Biochemist: What does the binder, a nanobody, cover on adenine deaminase from a gammaproteobacterium, the enzyme that converts adenine to hypoxanthine?

Structural biologist: It covers a face built mostly from β-strands. The middle is greasy, with Ile34, Val37, Ile39, Ile52, Ile54, Ile59, Ile75 and Ala82. Around it lie polar or charged residues: Asp31, Lys55, Arg57 and Gln73. Structures and outcomes alike are computed, not measured, so experiments could show different binding.

Biochemist: Here are the sequences, with each chain numbered straight through from its first residue.
Target: MNNSINHKFHHISRAEYQELLAVSRGDAVADYIIDNVSILDLINGGEISGPIVIKGRYIAGVGAEYADAPALQRIDARGATAVPGVY
Starting nanobody: QVQLAESGGGLVQPGGSLRLSCSASGGDSDIRDMGWYRQAPGKQRELVASIYSGFLIITNYADSVKGRFTISRDNVEKRVYLEMNNLKPEDTAVYYCNARVRGVDYWGQGTQVTVSS
The first candidate is Arg32→Lys/Phe55→Glu, in CDR1 and CDR2. What do the old residues do?

Structural biologist: Arg32 packs against the target's Tyr32 and hydrogen-bonds to the backbone of Gly56. Phe55 lies on Ile59, and its backbone pairs with Gly85. With both edits, predicted affinity decreases. Lys32 keeps its predecessor's contacts, while Glu55 keeps the backbone pairing but moves to Arg57. Opposite charges should suit each other there, so the contacts don't explain the drop. The starting design remains the incumbent.

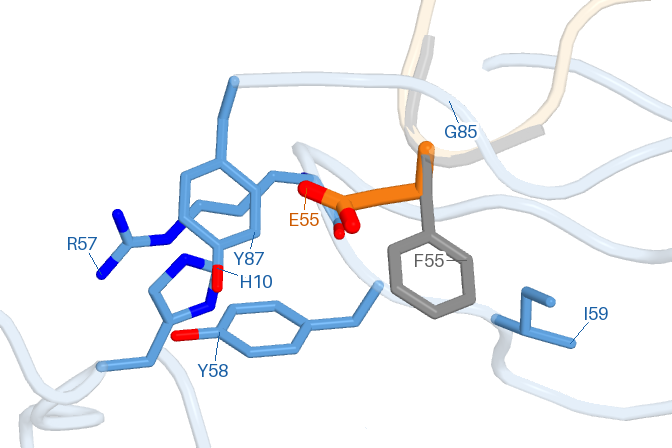
Phe55→Glu near the target's Arg57, Ile59 and Gly85, with the old side chain gray, the new one orange and target residues blue. Only one of the repeated predictions is pictured each time, with dashes for its possible hydrogen bonds; only those that persist from model to model count as bonds in the text.

Biochemist: Next is Asp33→Arg/Arg102→Tyr, pairing CDR1 with CDR3.

Structural biologist: Asp33 hydrogen-bonds to the target's Gln73 and packs on Ile75; Arg102 offers a backbone hydrogen bond to Gln73. The candidate ranks far lower, and the model can't place it with confidence, so there are no new contacts to read. Replacing a short acid with a long, positively charged side chain may be part of the problem. The incumbent stays.

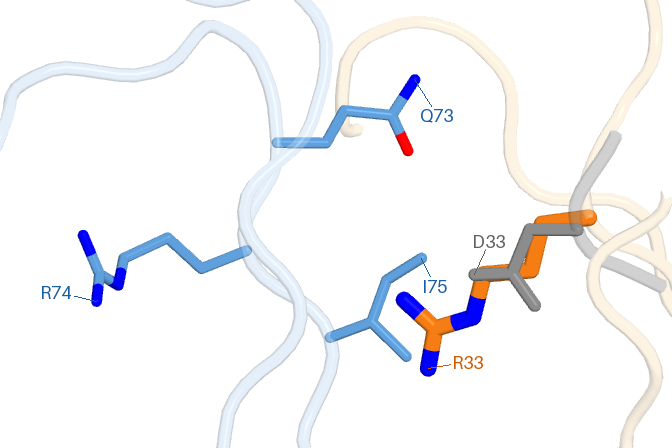
Asp33→Arg beside the target's Gln73, Arg74 and Ile75.

Biochemist: What about a smaller polar residue at that CDR1 position, with a change in CDR2: Asp33→Thr/Ile58→Met?

Structural biologist: Asp33 has the Gln73 and Ile75 contacts just described, and Ile58 sits among the target's Ile34, Val37 and Ala82. Predicted affinity decreases sharply, again without a trustworthy placement. Met is greasy too, so polarity can't be the objection to it; its longer, more flexible shape might be. The incumbent is unchanged.

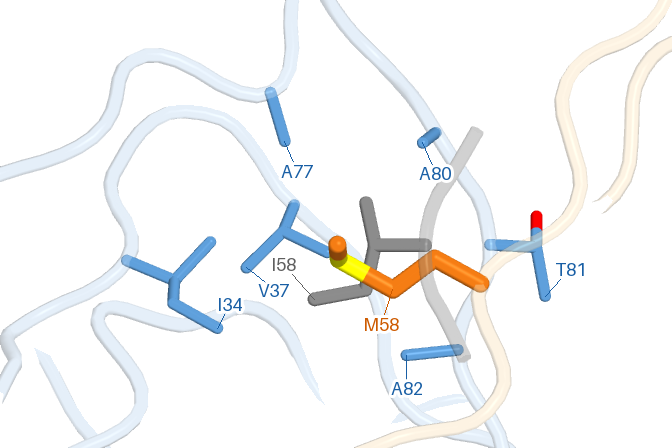
Ile58→Met among the target's Ile34, Val37 and Ala82.

Biochemist: Then Asp33→Asn/Tyr52→Ser/Ile58→Leu. Asn and Leu are close relatives of what they replace.

Structural biologist: Tyr52, in CDR2, spreads over the target's Tyr32, Ile34, Ile54 and Ile75; the other two positions have the roles already given. This candidate ranks far below the incumbent, which stands, and its binding mode is unresolved. Ser52 probably costs the most obvious packing, since it is small and has no ring, but the three edits can't be separated.

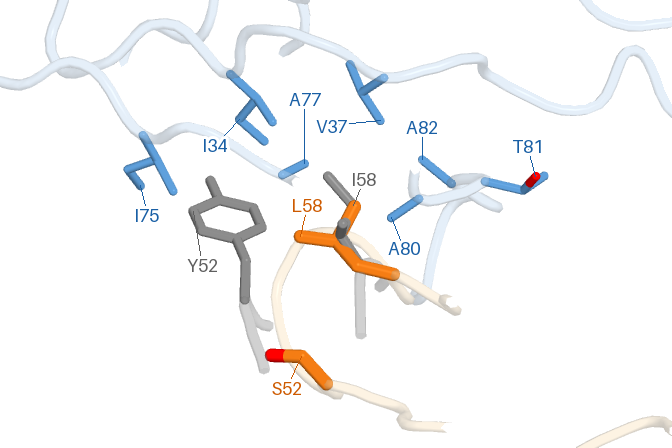
Tyr52→Ser and Ile58→Leu, with the target's Ile34, Val37, Ile75 and Ala82.

Biochemist: Asp33→Phe/Phe55→Leu makes one position greasy and keeps the other so.

Structural biologist: The old pair supplies the Gln73 hydrogen bond from Asp33 and the Ile59 packing from Phe55. Predicted affinity falls by a large margin, and the model commits to no arrangement. Phe33 can't replace Asp33's side-chain hydrogen bond, which is a possible cause. We keep the incumbent.

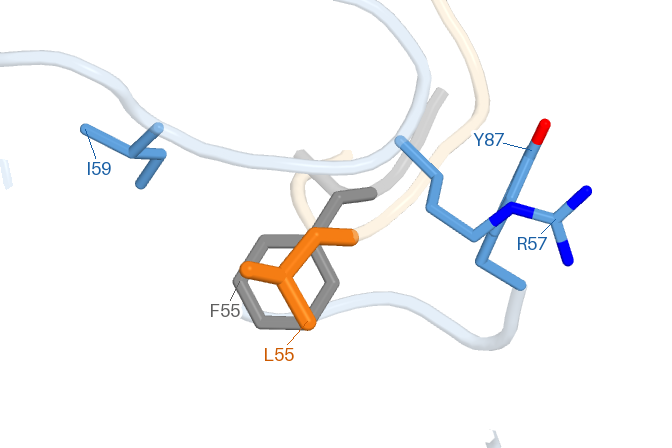
Phe55→Leu near the target's Arg57, Ile59 and Tyr87.

Biochemist: And Tyr52→Glu/Phe55→Ala, both in CDR2?

Structural biologist: Tyr52 covers Tyr32 and three isoleucines of the target, and Phe55 covers Ile59. The edited design ranks much lower, with no reliable pose. A negative charge among isoleucines is a likely liability, though Ala55 also gives up bulk. The incumbent holds.

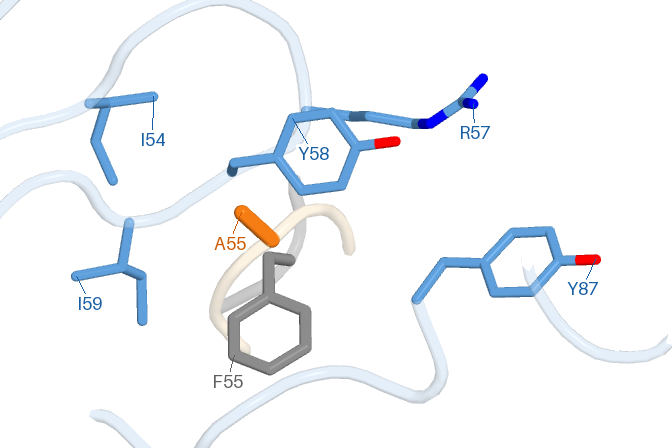
Phe55→Ala near the target's Ile54, Arg57, Ile59 and Tyr87.

Biochemist: Tyr52→Trp/Ile57→Leu/Arg102→Asp keeps an aromatic ring at 52.

Structural biologist: Besides Tyr52's packing, the old residues provide Ile57's backbone pairing with the target's Val83, its packing on Val83 and Gly85, and Arg102's backbone hydrogen bond to Gln73. Predicted affinity decreases strongly, and the interface can't be read with any confidence. Trp may simply be too large, but any of the three edits could be responsible. The incumbent remains.

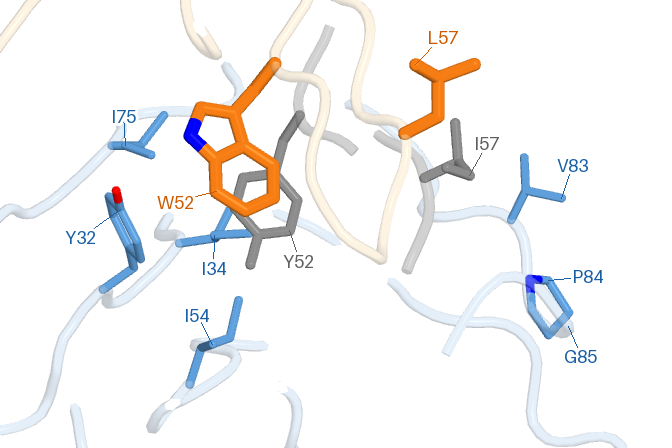
Tyr52→Trp and Ile57→Leu, with the target's Tyr32, Ile34, Ile54, Ile75 and Val83.

Biochemist: Now Phe55→Gln/Arg100→Lys/Val104→Arg, one edit in CDR2 and two in CDR3.

Structural biologist: Phe55 packs on the target's Ile59, Arg100 packs on Gln73, and Val104 has no lasting contact. This candidate ranks higher and becomes the incumbent, so all three edits carry forward. Gln55 now lies against Arg57 and keeps the backbone pairing with Gly85. Lys100 only grazes Gln73, Arg104 still has no steady partner, and Gly54 gains a backbone pairing with Val86. A neutral polar side chain may suit the spot by Arg57, but the gain belongs to the set.

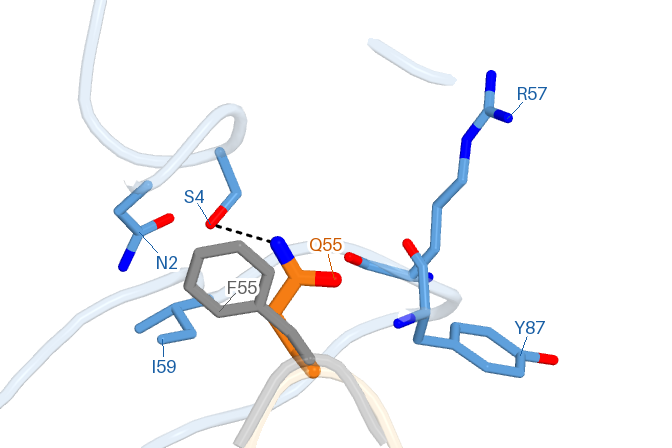
Phe55→Gln near the target's Arg57, Ile59 and Tyr87.

Biochemist: On that background comes Arg32→Tyr/Asp33→His, side by side in CDR1.

Structural biologist: Here Arg32 packs on the target's Tyr32 and Tyr87 and hydrogen-bonds to Gly56's backbone, while Asp33 has its Gln73 and Ile75 contacts. Predicted affinity increases, and both edits join the new incumbent. Tyr32 now packs on Gly56 and Arg57; His33 packs on the target's Tyr32 and Ile75. Tyr52 gives up Ile34 and Ile75 but gains hydrogen bonds to the backbones of Gly56 and Arg57. Gln55 adds a backbone pairing with Arg57, while Asp30 loses its hydrogen bond to Tyr87. A neutral ring probably suits Arg57 better than another positive charge.

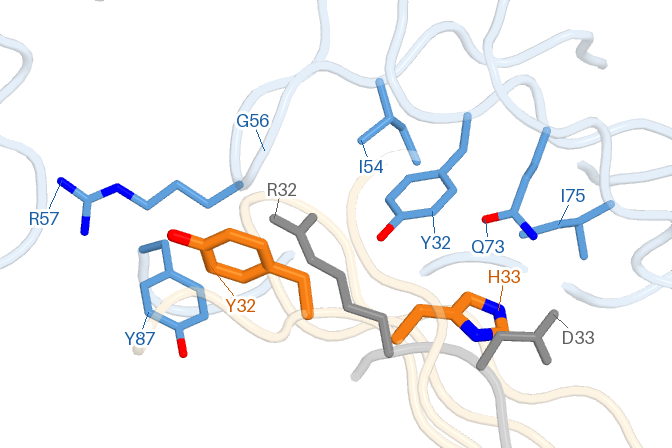
Arg32→Tyr and Asp33→His, with the target's Tyr32, Gly56, Arg57, Gln73 and Ile75.

Biochemist: Arg102→Lys/Asp105→Asn is next, both in CDR3.

Structural biologist: In this incumbent Arg102 only brushes the target's Asp31, Tyr32 and Leu72, while Asp105 hydrogen-bonds to Gln73. The pair ranks higher, so both edits are kept and the incumbent changes again. Lys102 forms a salt bridge with Asp31, despite sitting close to the like-charged Lys55. Asn105 is left with a light touch on Gln73. The salt bridge is the likelier source of the gain, though the edits aren't tested apart.

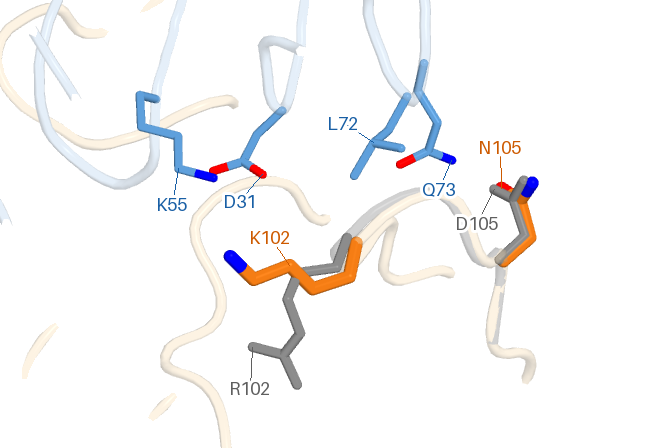
Arg102→Lys and Asp105→Asn, with the target's Asp31, Lys55, Leu72 and Gln73.

Biochemist: Ser53→Gln/Val101→Arg changes two residues at the margins.

Structural biologist: Ser53 lightly touches the target's Tyr87, and Val101 lightly touches Tyr32 and Gln73. Predicted affinity nonetheless drops a long way, and the incumbent stays. Gln53 still grazes Tyr87, and Arg101 still grazes Tyr32 but loses Gln73. Such small differences don't account for so large a fall.

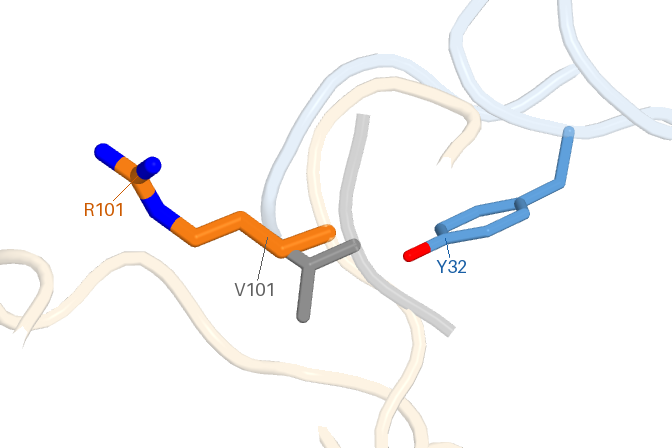
Val101→Arg beside the target's Tyr32.

Biochemist: Leu56→Asp/Lys102→Arg?

Structural biologist: Leu56, in CDR2, is surrounded by the target's Ile39, Ile52, Ile59 and Ala82; Lys102 holds the Asp31 salt bridge. The candidate ranks far lower and has no dependable placement. Arg102 keeps the positive charge, so the acid set against greasy residues is the more likely culprit. The incumbent survives.

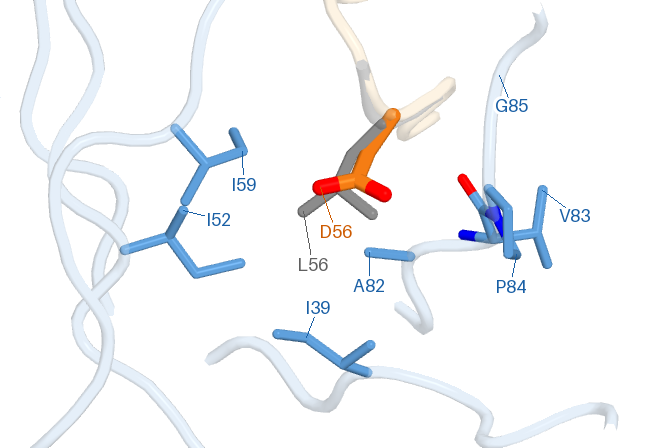
Leu56→Asp, laid onto the earlier design's pose, near the target's Ile39, Ile52, Ile59 and Ala82.

Biochemist: Ile58→Met returns on this background, now with Lys100→Glu.

Structural biologist: Ile58 still packs on the target's Ile34, Val37 and Ala82. Lys100 now packs on Gln73 and Ile75, with a backbone hydrogen bond to Tyr32. Predicted affinity decreases greatly, so the incumbent stands. This time the pose is readable: Met58 keeps Ile34 and Ala82 but trades Val37 for Ala77. Glu100 shifts onto Tyr32, leaving Gln73 and Ile75, and Asn60 loses its contacts with Asp76 and Ala77. Met's different shape may fit less well, but Glu100 clouds the verdict.

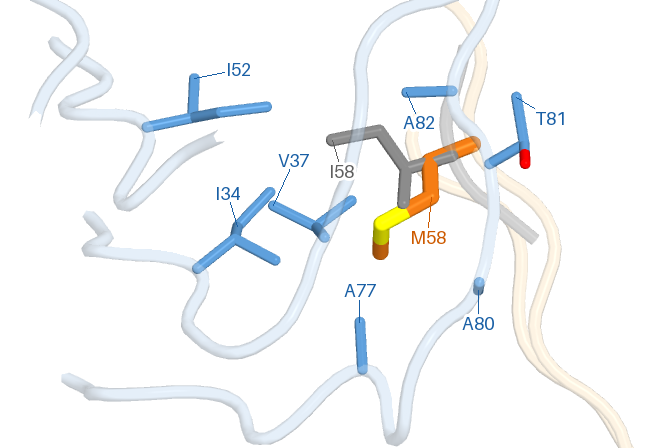
Ile58→Met among the target's Ile34, Val37, Ala77 and Ala82.

Biochemist: Gly54→Phe/Gln55→Glu/Gly103→Gln?

Structural biologist: Gly54 lightly touches the target's Arg57, Gly85, Val86 and Tyr87. Gln55 pairs through its backbone with Arg57 and Gly85, packs on Tyr58 and Ile59, and hydrogen-bonds to Ile59's backbone. Gly103 gives a backbone hydrogen bond to Gln73. The triple edit ranks far lower, its pose unclear, and the incumbent is retained. Added bulk at two glycines is a plausible cause.

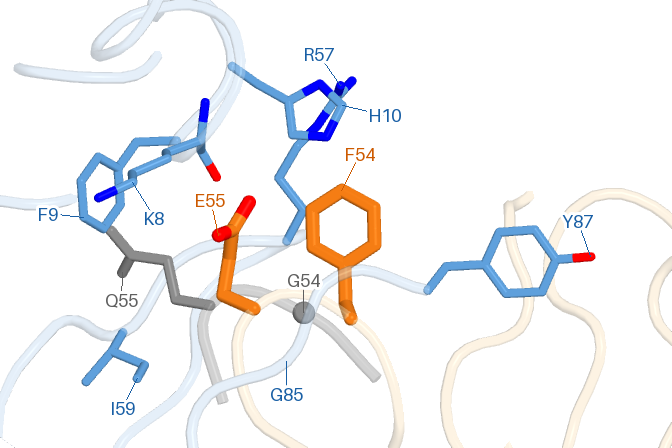
Gly54→Phe and Gln55→Glu, with the target's Arg57, Ile59, Gly85 and Tyr87.

Biochemist: Tyr32→Ile/Ser53→Asp/Leu56→Gln?

Structural biologist: Tyr32 packs on the target's Gly56 and Arg57, Ser53 grazes Tyr87, and Leu56 fills its greasy site. Predicted affinity falls heavily, leaving the incumbent in place. The binder takes up a different pose: Ile32 merely brushes Asp27, Asp53 has no steady contact, and Gln56 skims Val29 and Leu72. Polar Gln is probably a poor substitute for Leu at 56.

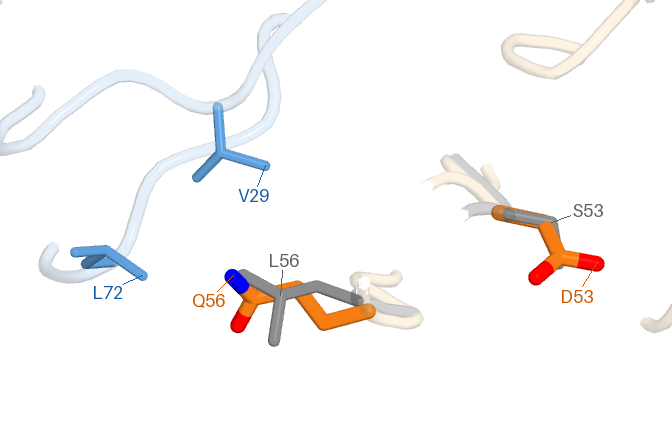
Ser53→Asp and Leu56→Gln, the old binder laid onto the new pose, near the target's Val29 and Leu72.

Biochemist: Gln55→Gly/Arg104→Trp?

Structural biologist: Gln55 has the contacts listed two candidates ago, and Arg104 lightly touches Gln73. The result ranks lower, though not drastically, and the incumbent stays. Gly55 keeps both backbone pairings but loses the side-chain contacts with Tyr58 and Ile59, a likely cost. Trp104 gains a backbone hydrogen bond to Gln73.

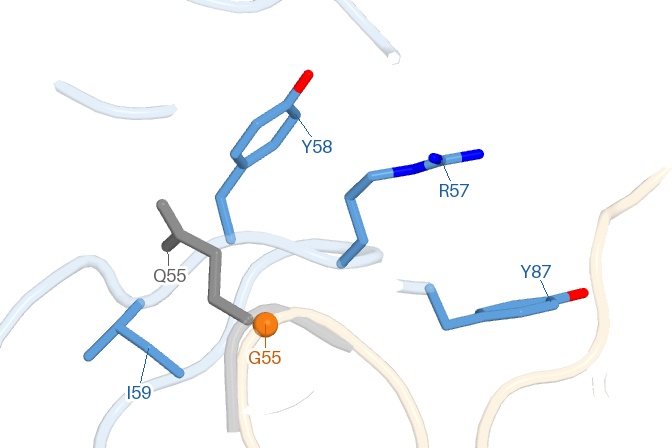
Gln55→Gly near the target's Arg57, Tyr58, Ile59 and Tyr87.

Biochemist: Ile58→Lys/Lys102→His?

Structural biologist: Ile58 is in its greasy site and Lys102 in its salt bridge with Asp31. Predicted affinity plunges, with no settled pose, and the incumbent holds. A charged Lys58 is ill suited to Ile34, Val37 and Ala82, while His102 may also weaken the pairing with Asp31.

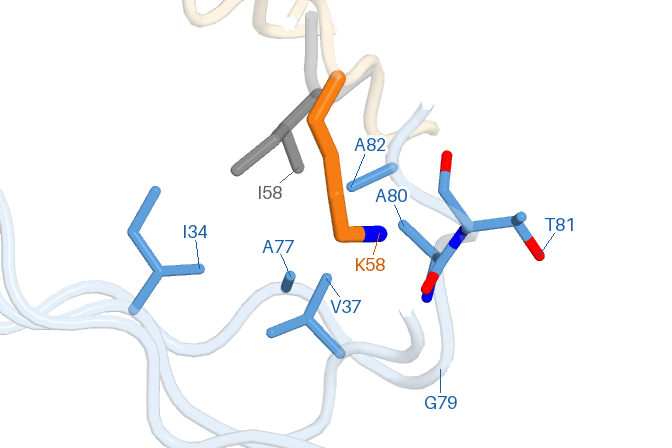
Ile58→Lys, laid onto the earlier design's pose, near the target's Ile34, Val37 and Ala82.

Biochemist: Gly54→Ile/Gly103→Val?

Structural biologist: Gly54 makes its light contacts around Arg57 and Tyr87, and Gly103 its backbone hydrogen bond to Gln73. The candidate ranks far lower, without a credible pose, so the incumbent is kept. Side-chain bulk may be unwelcome at one glycine or both.

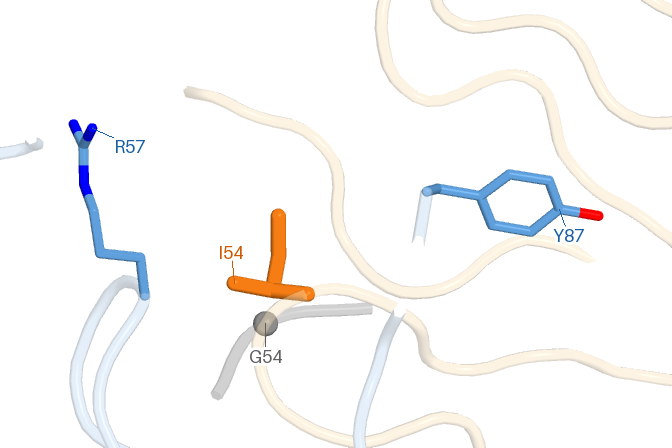
Gly54→Ile near the target's Arg57 and Tyr87.

Biochemist: And Tyr32→Arg/His33→Leu?

Structural biologist: Tyr32 packs on Gly56 and Arg57, and His33 on the target's Tyr32 and Ile75. Predicted affinity decreases by a wide margin; the incumbent stands. Leu33 keeps His33's contacts, but Arg32 packs only on Arg57, where like charges should repel. Tyr52's hydrogen bond to Gly56 and Gln55's backbone pairing with Arg57 also disappear.

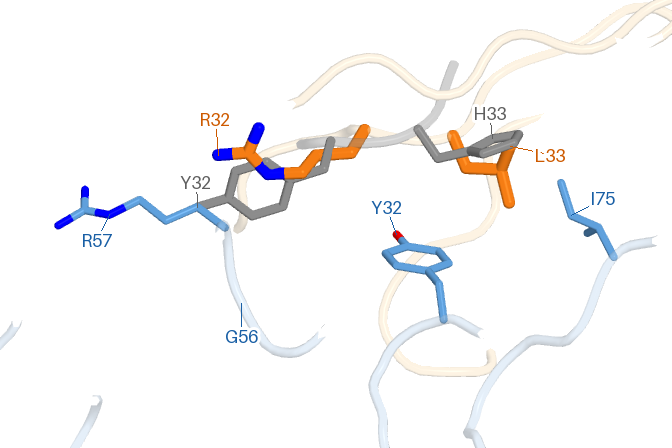
Tyr32→Arg and His33→Leu, with the target's Tyr32, Gly56, Arg57 and Ile75.

Biochemist: Which design is best overall, then?

Structural biologist: The incumbent from Arg102→Lys/Asp105→Asn. It also carries Arg32→Tyr, Asp33→His, Phe55→Gln, Arg100→Lys and Val104→Arg, and it ranks far higher than the start. Its modelled interface is only moderately certain.
Best design: QVQLAESGGGLVQPGGSLRLSCSASGGDSDIYHMGWYRQAPGKQRELVASIYSGQLIITNYADSVKGRFTISRDNVEKRVYLEMNNLKPEDTAVYYCNAKVKGRNYWGQGTQVTVSS

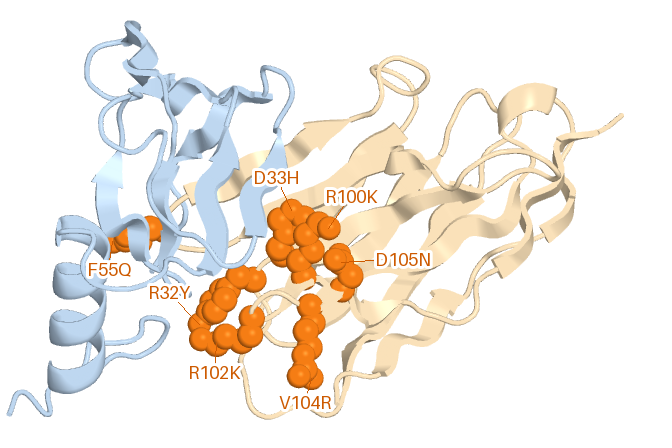
The whole final complex, target pale blue and binder pale orange, with side chains that differ from the start as orange spheres.

Biochemist: So what does this target want from a binder?

Structural biologist: The predictions favor a greasy CDR2 core: Leu56 against Ile39, Ile52, Ile59 and Ala82, and Ile58 against Ile34, Val37 and Ala82. Avoid charged or polar replacements there; even Met or Leu at 58 appears only in candidates that rank far lower. Keep Tyr52 for its ring and its hydrogen bond to Gly56, and Ile57 for its backbone pairing with Val83.

Around that core, position 55 favors neutral, polar Gln over the Glu, Leu, Ala and Gly tried. Position 32 favors Tyr beside Arg57, rather than Lys, Arg or Ile. His is the best choice seen at 33, and Lys102 suits Asp31. Glycine looks safest at 54 and 103, though bulk was only ever added to both together. Every candidate combines edits, so these are leanings for single positions, not proofs.